The starting design was an antibody Fv modelled against the FAD assembly factor SdhE from Shewanella oneidensis. Its heavy chain sat mainly over a target loop and the adjoining helix, while its light chain reached neighbouring helices and an acidic stretch. All structures and binding effects described here were computed, not measured.

Target sequence: MELMNIARVRWACRRGMLELDVLFQPFVDNVYQDLSDEDKVLFIRLLECEDPELFAWFMGHEVCPDPELARMVVQVRGRAAP

Starting design: VH: QVQLQESGPGLVKPSETLSLTCTVSGFSASNAMWHWVRQAPGKGLEWLGVIYFSGETAYNTPFTSRLTISVDTSKNQFSLKLSSVTAADTAVYYCARQYSHYLSHWGQGTLVTVSS VL: EIVLTQSPDFQSVTPKEKVTITCRASQSVRSRLHWYQQKPDQSPKLLIKHISKLASGIPSRFSGSGSGTDFTLTINSLEAEDAATYYCQQLYDPPLTFGQGTKLEIK

Predicted complex (target, then binder):
């Protein structure tokens, strides 16, 4: 398992795609630090995915095939979903 | 589609402030992350900084005391101000749009010469 | 700060030959390594994103590979129009950094 410091994680959340950034920024600011180390690693894994995949999952157009990442998508969407 | 165009004075005197504007068309300036990059004649690319849609900025360490990046959503523009310039600031200045973690669109570049 | 070091700085090449340019990162950038092409008197243009994915409109003679800290840009059959300076770039960890550039000229 690999943990980044919070500043690097916050940087990874800034993708220049408004639809994703409005979900990731509140999550990293308000929720991330309170996650278990396991769930922090899972969020970092989610941030490694490409923006078209993330967009499709967060907008509900597709279901993420990885059960662990899918759980994290729900957590992030529920925190900052429009 | 998305187009970026730099504009501003091509000549700036030492110790004065270099001021440039990037005009965005085909996309809203308030909906993305916008970068400034420069290139001294015959040299490589040097990142200056970025502005996020929230107005938050991040600057490359050598420029933190001299650089200001701002956005004007009513004009669909973002701008750069670099204070206390010297001949070392002579360069072609590019504006660029970030998509994901790369710079997907670049302006044409504008040469700024710092000379007495 | 993540330093990207390209090799070589300059290469004079013959058309139709294979060209290899390397980029080494001072620490892992994972998949956040990208390549740009800058032809003389032009703006940089995105060439390859995320190590190996060609940008839209880029010919298949270009390819990218690598992992972790060691990355390679390959041009399998060089064409005269490929004379340019090539830069690697990361935005895994701020600040955004470029390699110093590799200039290709045609013999």
């Amino acid at each position: 398992m690999e943990l980044m410091n919070i500043a690097r994680v916050r940087w990874a959340c800034r993708r220049g795609m408004l639809e994703l950034d409005v979900l990731f920024q509140p999550f990293v600011d308000n929720v991330y630090q309170d996650l278990s180390d396991e769930d922090k690693v899972l969020f970092i894994r989610l941030l490694e995915c490409e923006d078209p995949e993330l967009f499709a999952w967060f907008m509900g157009h597709e279901v993420c095939p990885d059960p662990e990442l899918a759980r994290m998508v729900v957590q992030v969407r529920g925190r900052a979903a429009p | 589609q998305v187009q970026l165009q730099e504009s501003g004075p091509g000549l700036v005197k030492p110790s004065e402030t270099l001021s440039l504007t990037c005009t965005v068309s085909g996309f809203s300036a308030s909906n993305a992350m916008w970068h400034w990059v420069r290139q001294a004649p015959g040299k490589g690319l040097e990142w200056l900084g970025v502005i996020y849609f929230s107005g938050e900025t991040a600057y490359n360490t050598p420029f933190t005391s001299r650089l200001t990046i701002s956005v004007d959503t009513s004009k669909n523009q973002f701008s750069l101000k670099l204070s206390s310039v010297t001949a070392a600031d002579t360069a072609v200045y590019y504006c660029a749009r970030q998509y994901s973690h790369y710079l997907s669109h670049w302006g044409q570049g504008t040469l700024v010469t710092v000379s007495s | 700060e993540i330093v990207l070091t390209q090799s070589p700085d300059f290469q004079s090449v013959t058309p139709k030959e294979k060209v290899t340019i390397t980029c080494r990162a001072s620490q892992s950038v994972r998949s956040r390594l990208h390549w740009y092409q800058q032809k003389p008197d032009q703006s940089p243009k995105l060439l390859i994103k995320h190590i190996s994915k060609l940008a839209s409109g880029i010919p298949s003679r270009f390819s990218g590979s690598g992992s972790g800290t060691d990355f390679t840009l390959t041009i399998n059959s060089l064409e005269a129009e490929d004379a340019a300076t090539y830069y690697c770039q990361q935005l895994y960890d701020p600040p955004l950094t470029f390699g110093q550039g590799t200039k290709l000229e045609i013999k």

With each chain numbered sequentially, heavy Met33, Tyr52, Glu56 and Gln98 gathered around target Arg14. Light Leu91 and Pro94 lay against target Trp11, and light Asp93, Arg32 and Lys53 formed salt bridges with target Arg8, Glu48 and Glu50, respectively.

## Variant 1: heavy 100 and light 32

Heavy S100H with light R32V was predicted to weaken binding. Heavy Ser100 had shared a backbone hydrogen bond with target Arg15, while light Arg32 had engaged target Glu48 and the Leu47 backbone. The variant could not be placed reliably, so neither change could be singled out.

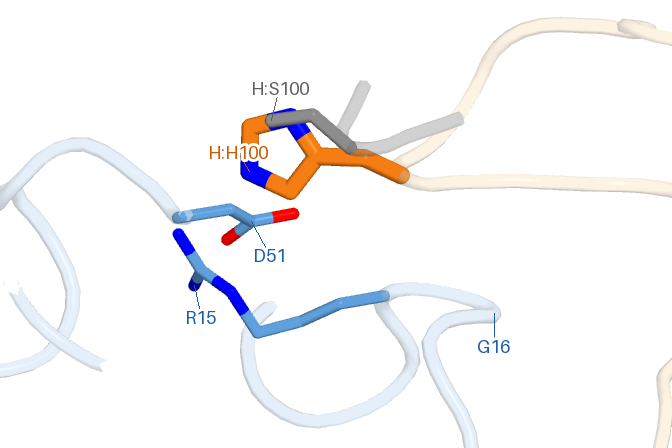
Heavy S100H near target Arg15, Gly16 and Asp51, with the old side chain gray, the new one orange and target residues blue. In every panel, a dashed line is a polar contact in that particular model; a bond that most other predictions lack is treated as absent in the text.

## Variant 2: light 93

Light D93I was disfavored by the calculation. Aspartate had rested against target Arg8 and paired with its charge. Isoleucine may have offered too little in exchange, though its pose was too uncertain to tell.

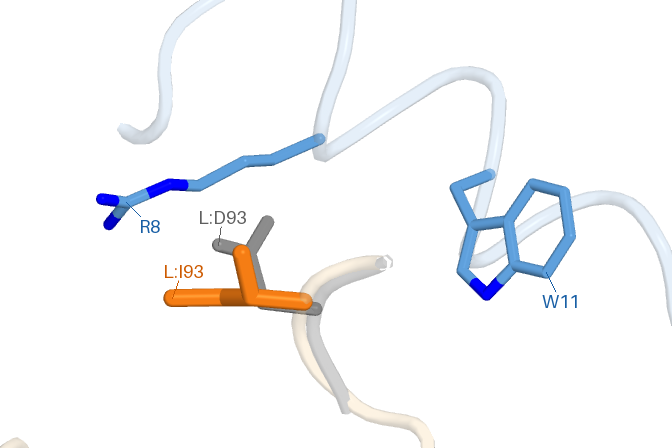
Light D93I beside target Arg8 and Trp11.

## Variant 3: heavy 56 and light 94

Computed binding went down with heavy E56H and light P94V. The changes replaced a salt-bridge partner of target Arg14 and a ring that touched target Trp11. Either loss could have mattered, but no dependable pose emerged.

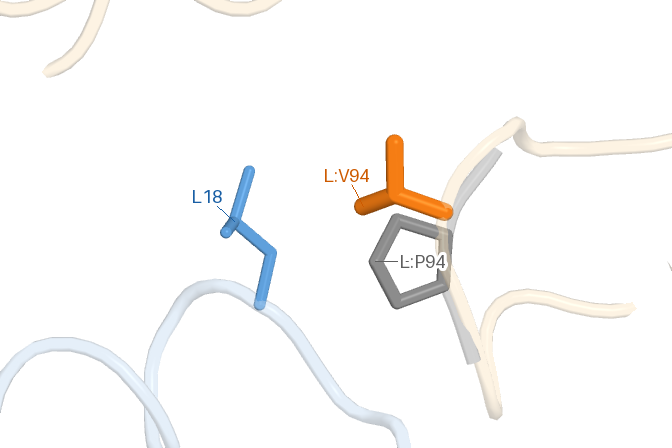
Light P94V with target Leu18, the old binder overlaid on the new pose.

## Variant 4: heavy 31 and 33

Together, heavy N31M and M33N were predicted to destabilize the complex. Heavy Asn31 had touched target Leu18, and heavy Met33 had lain against target Arg14 and Gly16. A shorter, polar residue may fill the methionine's space poorly, but the new placement was uncertain.

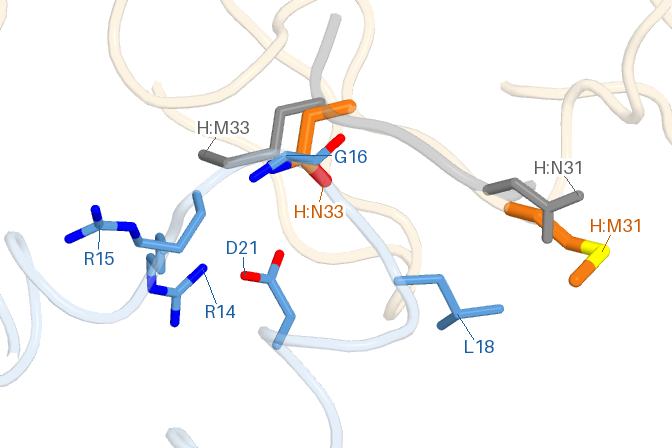
Heavy N31M and M33N around target Arg14, Gly16 and Leu18.

## Variant 5: heavy 58

Heavy A58D left computed binding about the same. Alanine had made no lasting contact, whereas aspartate reached target Trp11, as did heavy Trp47. Light Arg32 lost its salt bridge to target Glu48, so gains and losses may have cancelled.

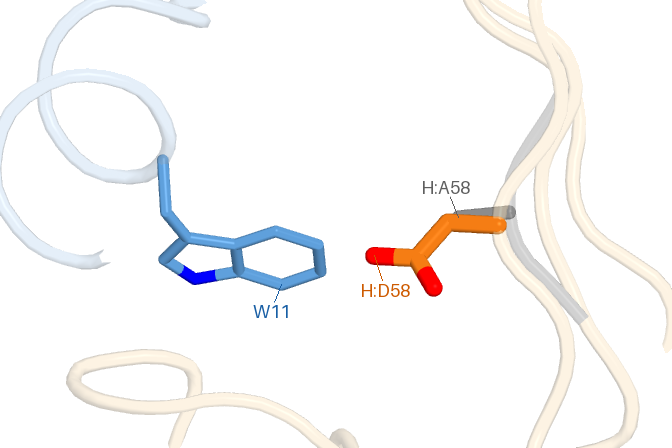
Heavy A58D beside target Trp11.

## Variant 6: heavy 50 and light 94

The calculation was largely indifferent to heavy V50W with light P94W. Heavy Val50 had only grazed target Trp11, while the larger ring met both Trp11 and Arg14. Light Trp94 kept proline's contact with target Trp11, but heavy Ser100 lost its backbone bond to target Arg15. The starting design remained the current lead.

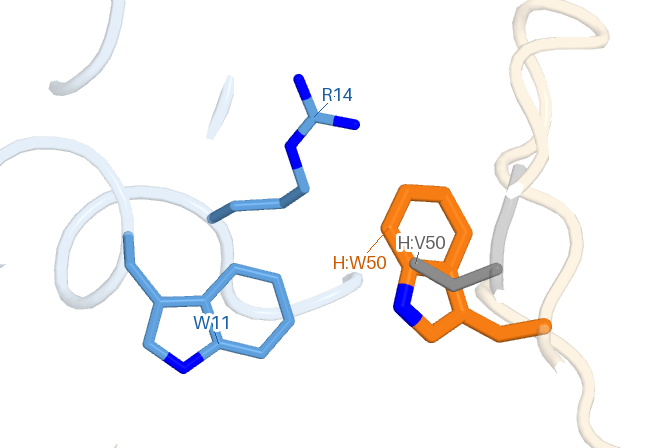
Heavy V50W with target Trp11 and Arg14.

## Variant 7: heavy 98 and light 93

Heavy Q98D with light D93W was predicted to strengthen binding, and this variant became the current lead. Light Trp93 gave up the salt bridge to target Arg8 but spread across Ala7, Arg8 and Trp11 on the target helix. Heavy Asp98 lost glutamine's hydrogen bond to the target Arg14 backbone and found no stable partner. The broad aromatic contact seemed the likelier benefit, although the changes were not separated.

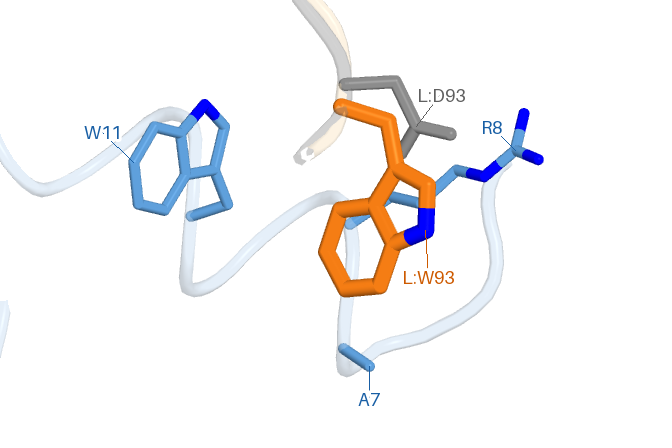
Light D93W with target Ala7, Arg8 and Trp11.

## Variant 8: heavy 58 revisited

On the new lead, heavy A58D made little difference to predicted binding and was not kept. Aspartate merely brushed target Trp11, where alanine had lacked steady contact. Heavy Tyr52 gained a hydrogen bond to that tryptophan, while light Leu91 lost one.

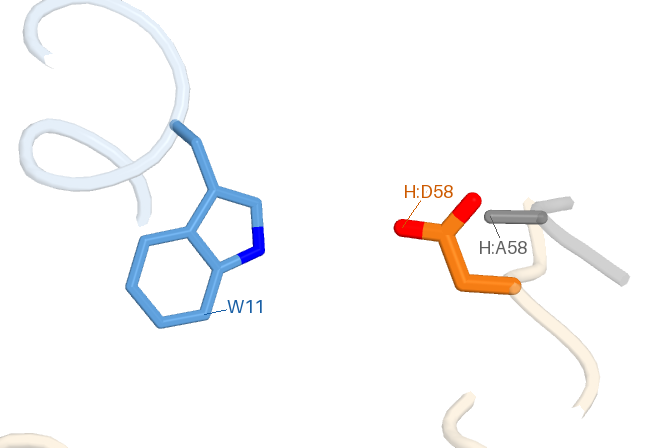
Heavy A58D near target Trp11.

## Variant 9: light 92 and 93

The variant carrying light Y92F and W93D was expected to be a weaker binder. Phenylalanine preserved tyrosine's contacts with target Met4 and Arg8. Aspartate recovered the salt bridge to target Arg8 but no longer covered Ala7 or Trp11, suggesting that coverage was worth more here than charge pairing.

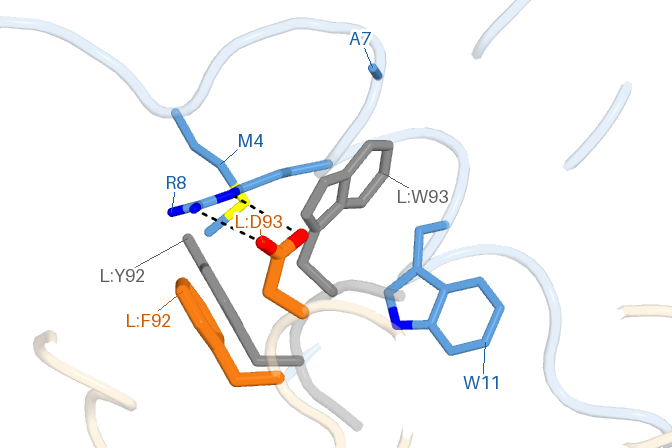
Light Y92F and W93D with target Met4, Ala7, Arg8 and Trp11.

## Variant 10: heavy 31 and light 93

Combining heavy N31K with light W93D lowered computed binding. Heavy Asn31 had hydrogen-bonded to the target Leu18 backbone, and lysine did so through its own backbone. Light Asp93 again traded a broad contact for the salt bridge to target Arg8. Since this variant and the previous one shared that change, losing tryptophan was the probable cause.

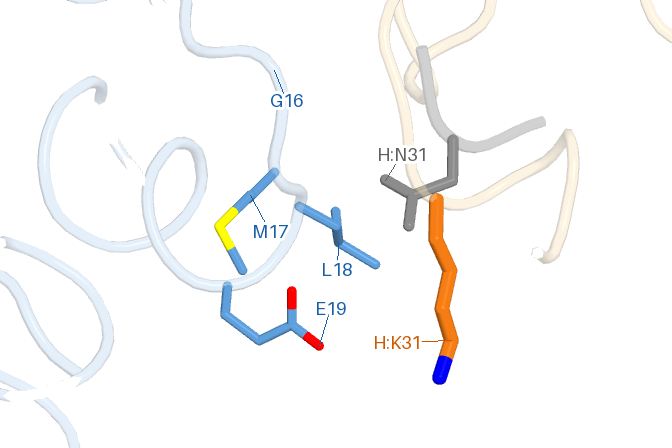
Heavy N31K alongside target Gly16, Met17, Leu18 and Glu19.

## Variant 11: light 32

Light R32N was roughly neutral in the calculation, and the current lead stood. Arginine had bonded to the target Leu47 backbone while sitting near the like-charged target Arg15. Asparagine made no persistent contact, so relief from repulsion may have offset the lost bond.

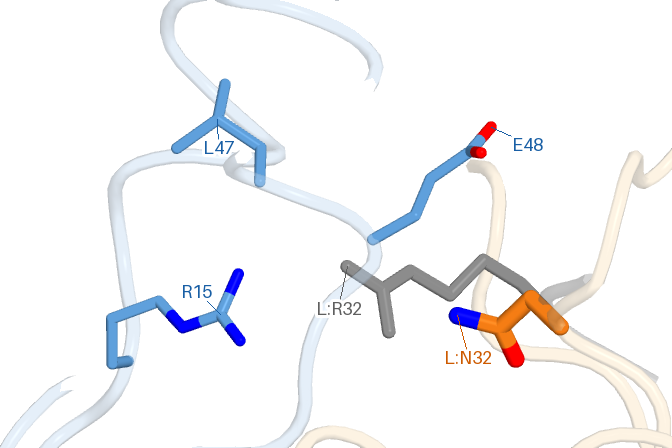
Light R32N near target Arg15, Leu47 and Glu48.

## Variant 12: light 31

Computed binding rose sharply with light S31I, which was carried forward. Serine had hydrogen-bonded to target Glu48, and isoleucine instead nestled against that residue. Glutamate has a nonpolar stem, and covering it may have been worth more than a hydrogen bond that water could also supply. The contacts alone did not explain the size of the gain.

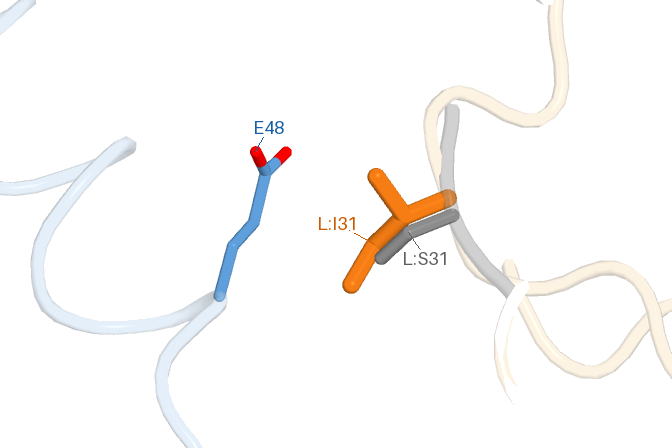
Light S31I beside target Glu48.

## Variant 13: heavy 52 and 53

Heavy Y52D with F53A was predicted to stabilize the complex, giving a new lead. Tyrosine had leaned on target Trp11 and Arg14, whereas aspartate formed a salt bridge with Arg14, despite the nearby negative charge of target Asp21. Alanine gave up phenylalanine's contacts with target Gly16 and Leu18. Heavy Glu56 also engaged target Arg14 more fully, suggesting that an acidic cradle suited this arginine.

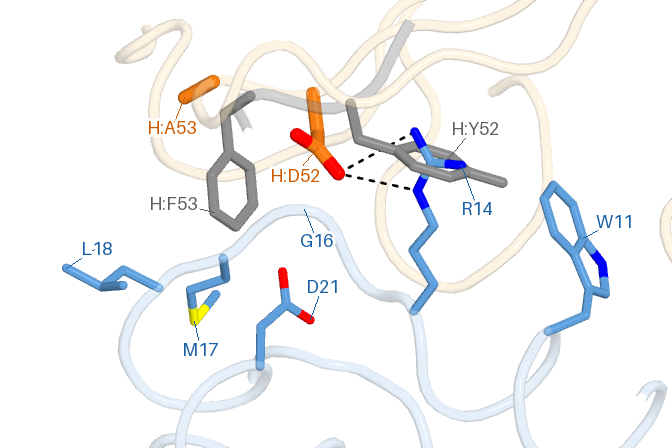
Heavy Y52D and F53A among target Trp11, Arg14, Gly16, Leu18 and Asp21.

## Variant 14: heavy 52

The reversal heavy D52Y was disfavored by the calculation. Tyrosine still touched target Arg14, but the salt bridge disappeared, as did the backbone bond from heavy Glu56 to that arginine. This single change showed that aspartate was preferred, at least beside heavy Ala53.

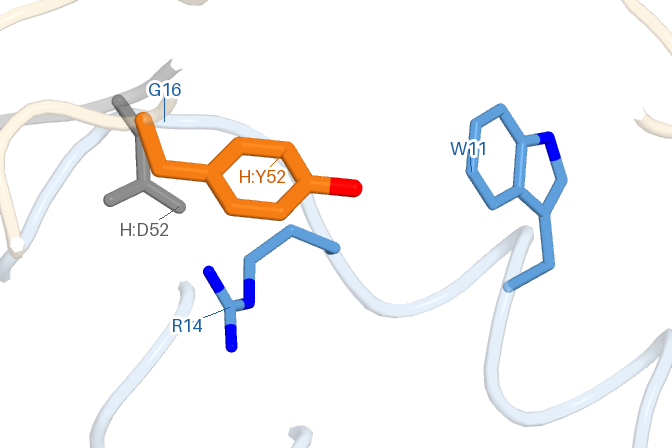
Heavy D52Y with target Trp11, Arg14 and Gly16.

## What the predictions favored

Variant 13 was the best design overall and was expected to be a far stronger binder than the start. It carried heavy Y52D, F53A and Q98D, plus light S31I and D93W.

Final design: VH: QVQLQESGPGLVKPSETLSLTCTVSGFSASNAMWHWVRQAPGKGLEWLGVIDASGETAYNTPFTSRLTISVDTSKNQFSLKLSSVTAADTAVYYCARDYSHYLSHWGQGTLVTVSS VL: EIVLTQSPDFQSVTPKEKVTITCRASQSVRIRLHWYQQKPDQSPKLLIKHISKLASGIPSRFSGSGSGTDFTLTINSLEAEDAATYYCQQLYWPPLTFGQGTKLEIK

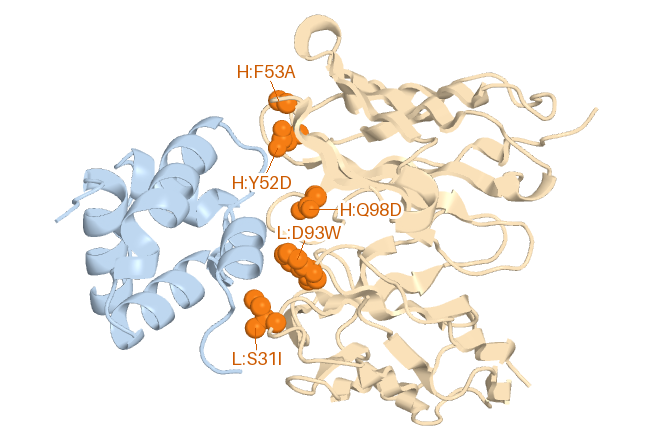
The final complex, with the target pale blue, the binder pale orange and side chains that differ from the start shown as orange spheres.

The predictions favored a branched nonpolar side chain at light 31 against target Glu48, and an acid at heavy 52 joining heavy Glu56 around target Arg14. Less directly, they supported a broad aromatic at light 93 across target Ala7, Arg8 and Trp11. Heavy Ala53 and Asp98 arrived with other changes, so their own value remained unknown.

Around these positions, heavy Val50 and light Leu91 and Pro94 gave target Trp11 a nonpolar setting. Heavy Tyr99, Ser100, His101 and Tyr102 supplied rings and hydrogen bonds around target Arg15 and Glu50 through Pro52.

Extra bulk at heavy 50 and light 94, or an acid at heavy 58, brought no predicted gain. The calculations argued against isoleucine or a return to aspartate at light 93, against restoring heavy Tyr52, and against the paired changes that replaced heavy Met33, Glu56 or Ser100. Charge pairing appeared to suit target Arg14, while covering the side chain appeared more useful at target Arg8 and Glu48.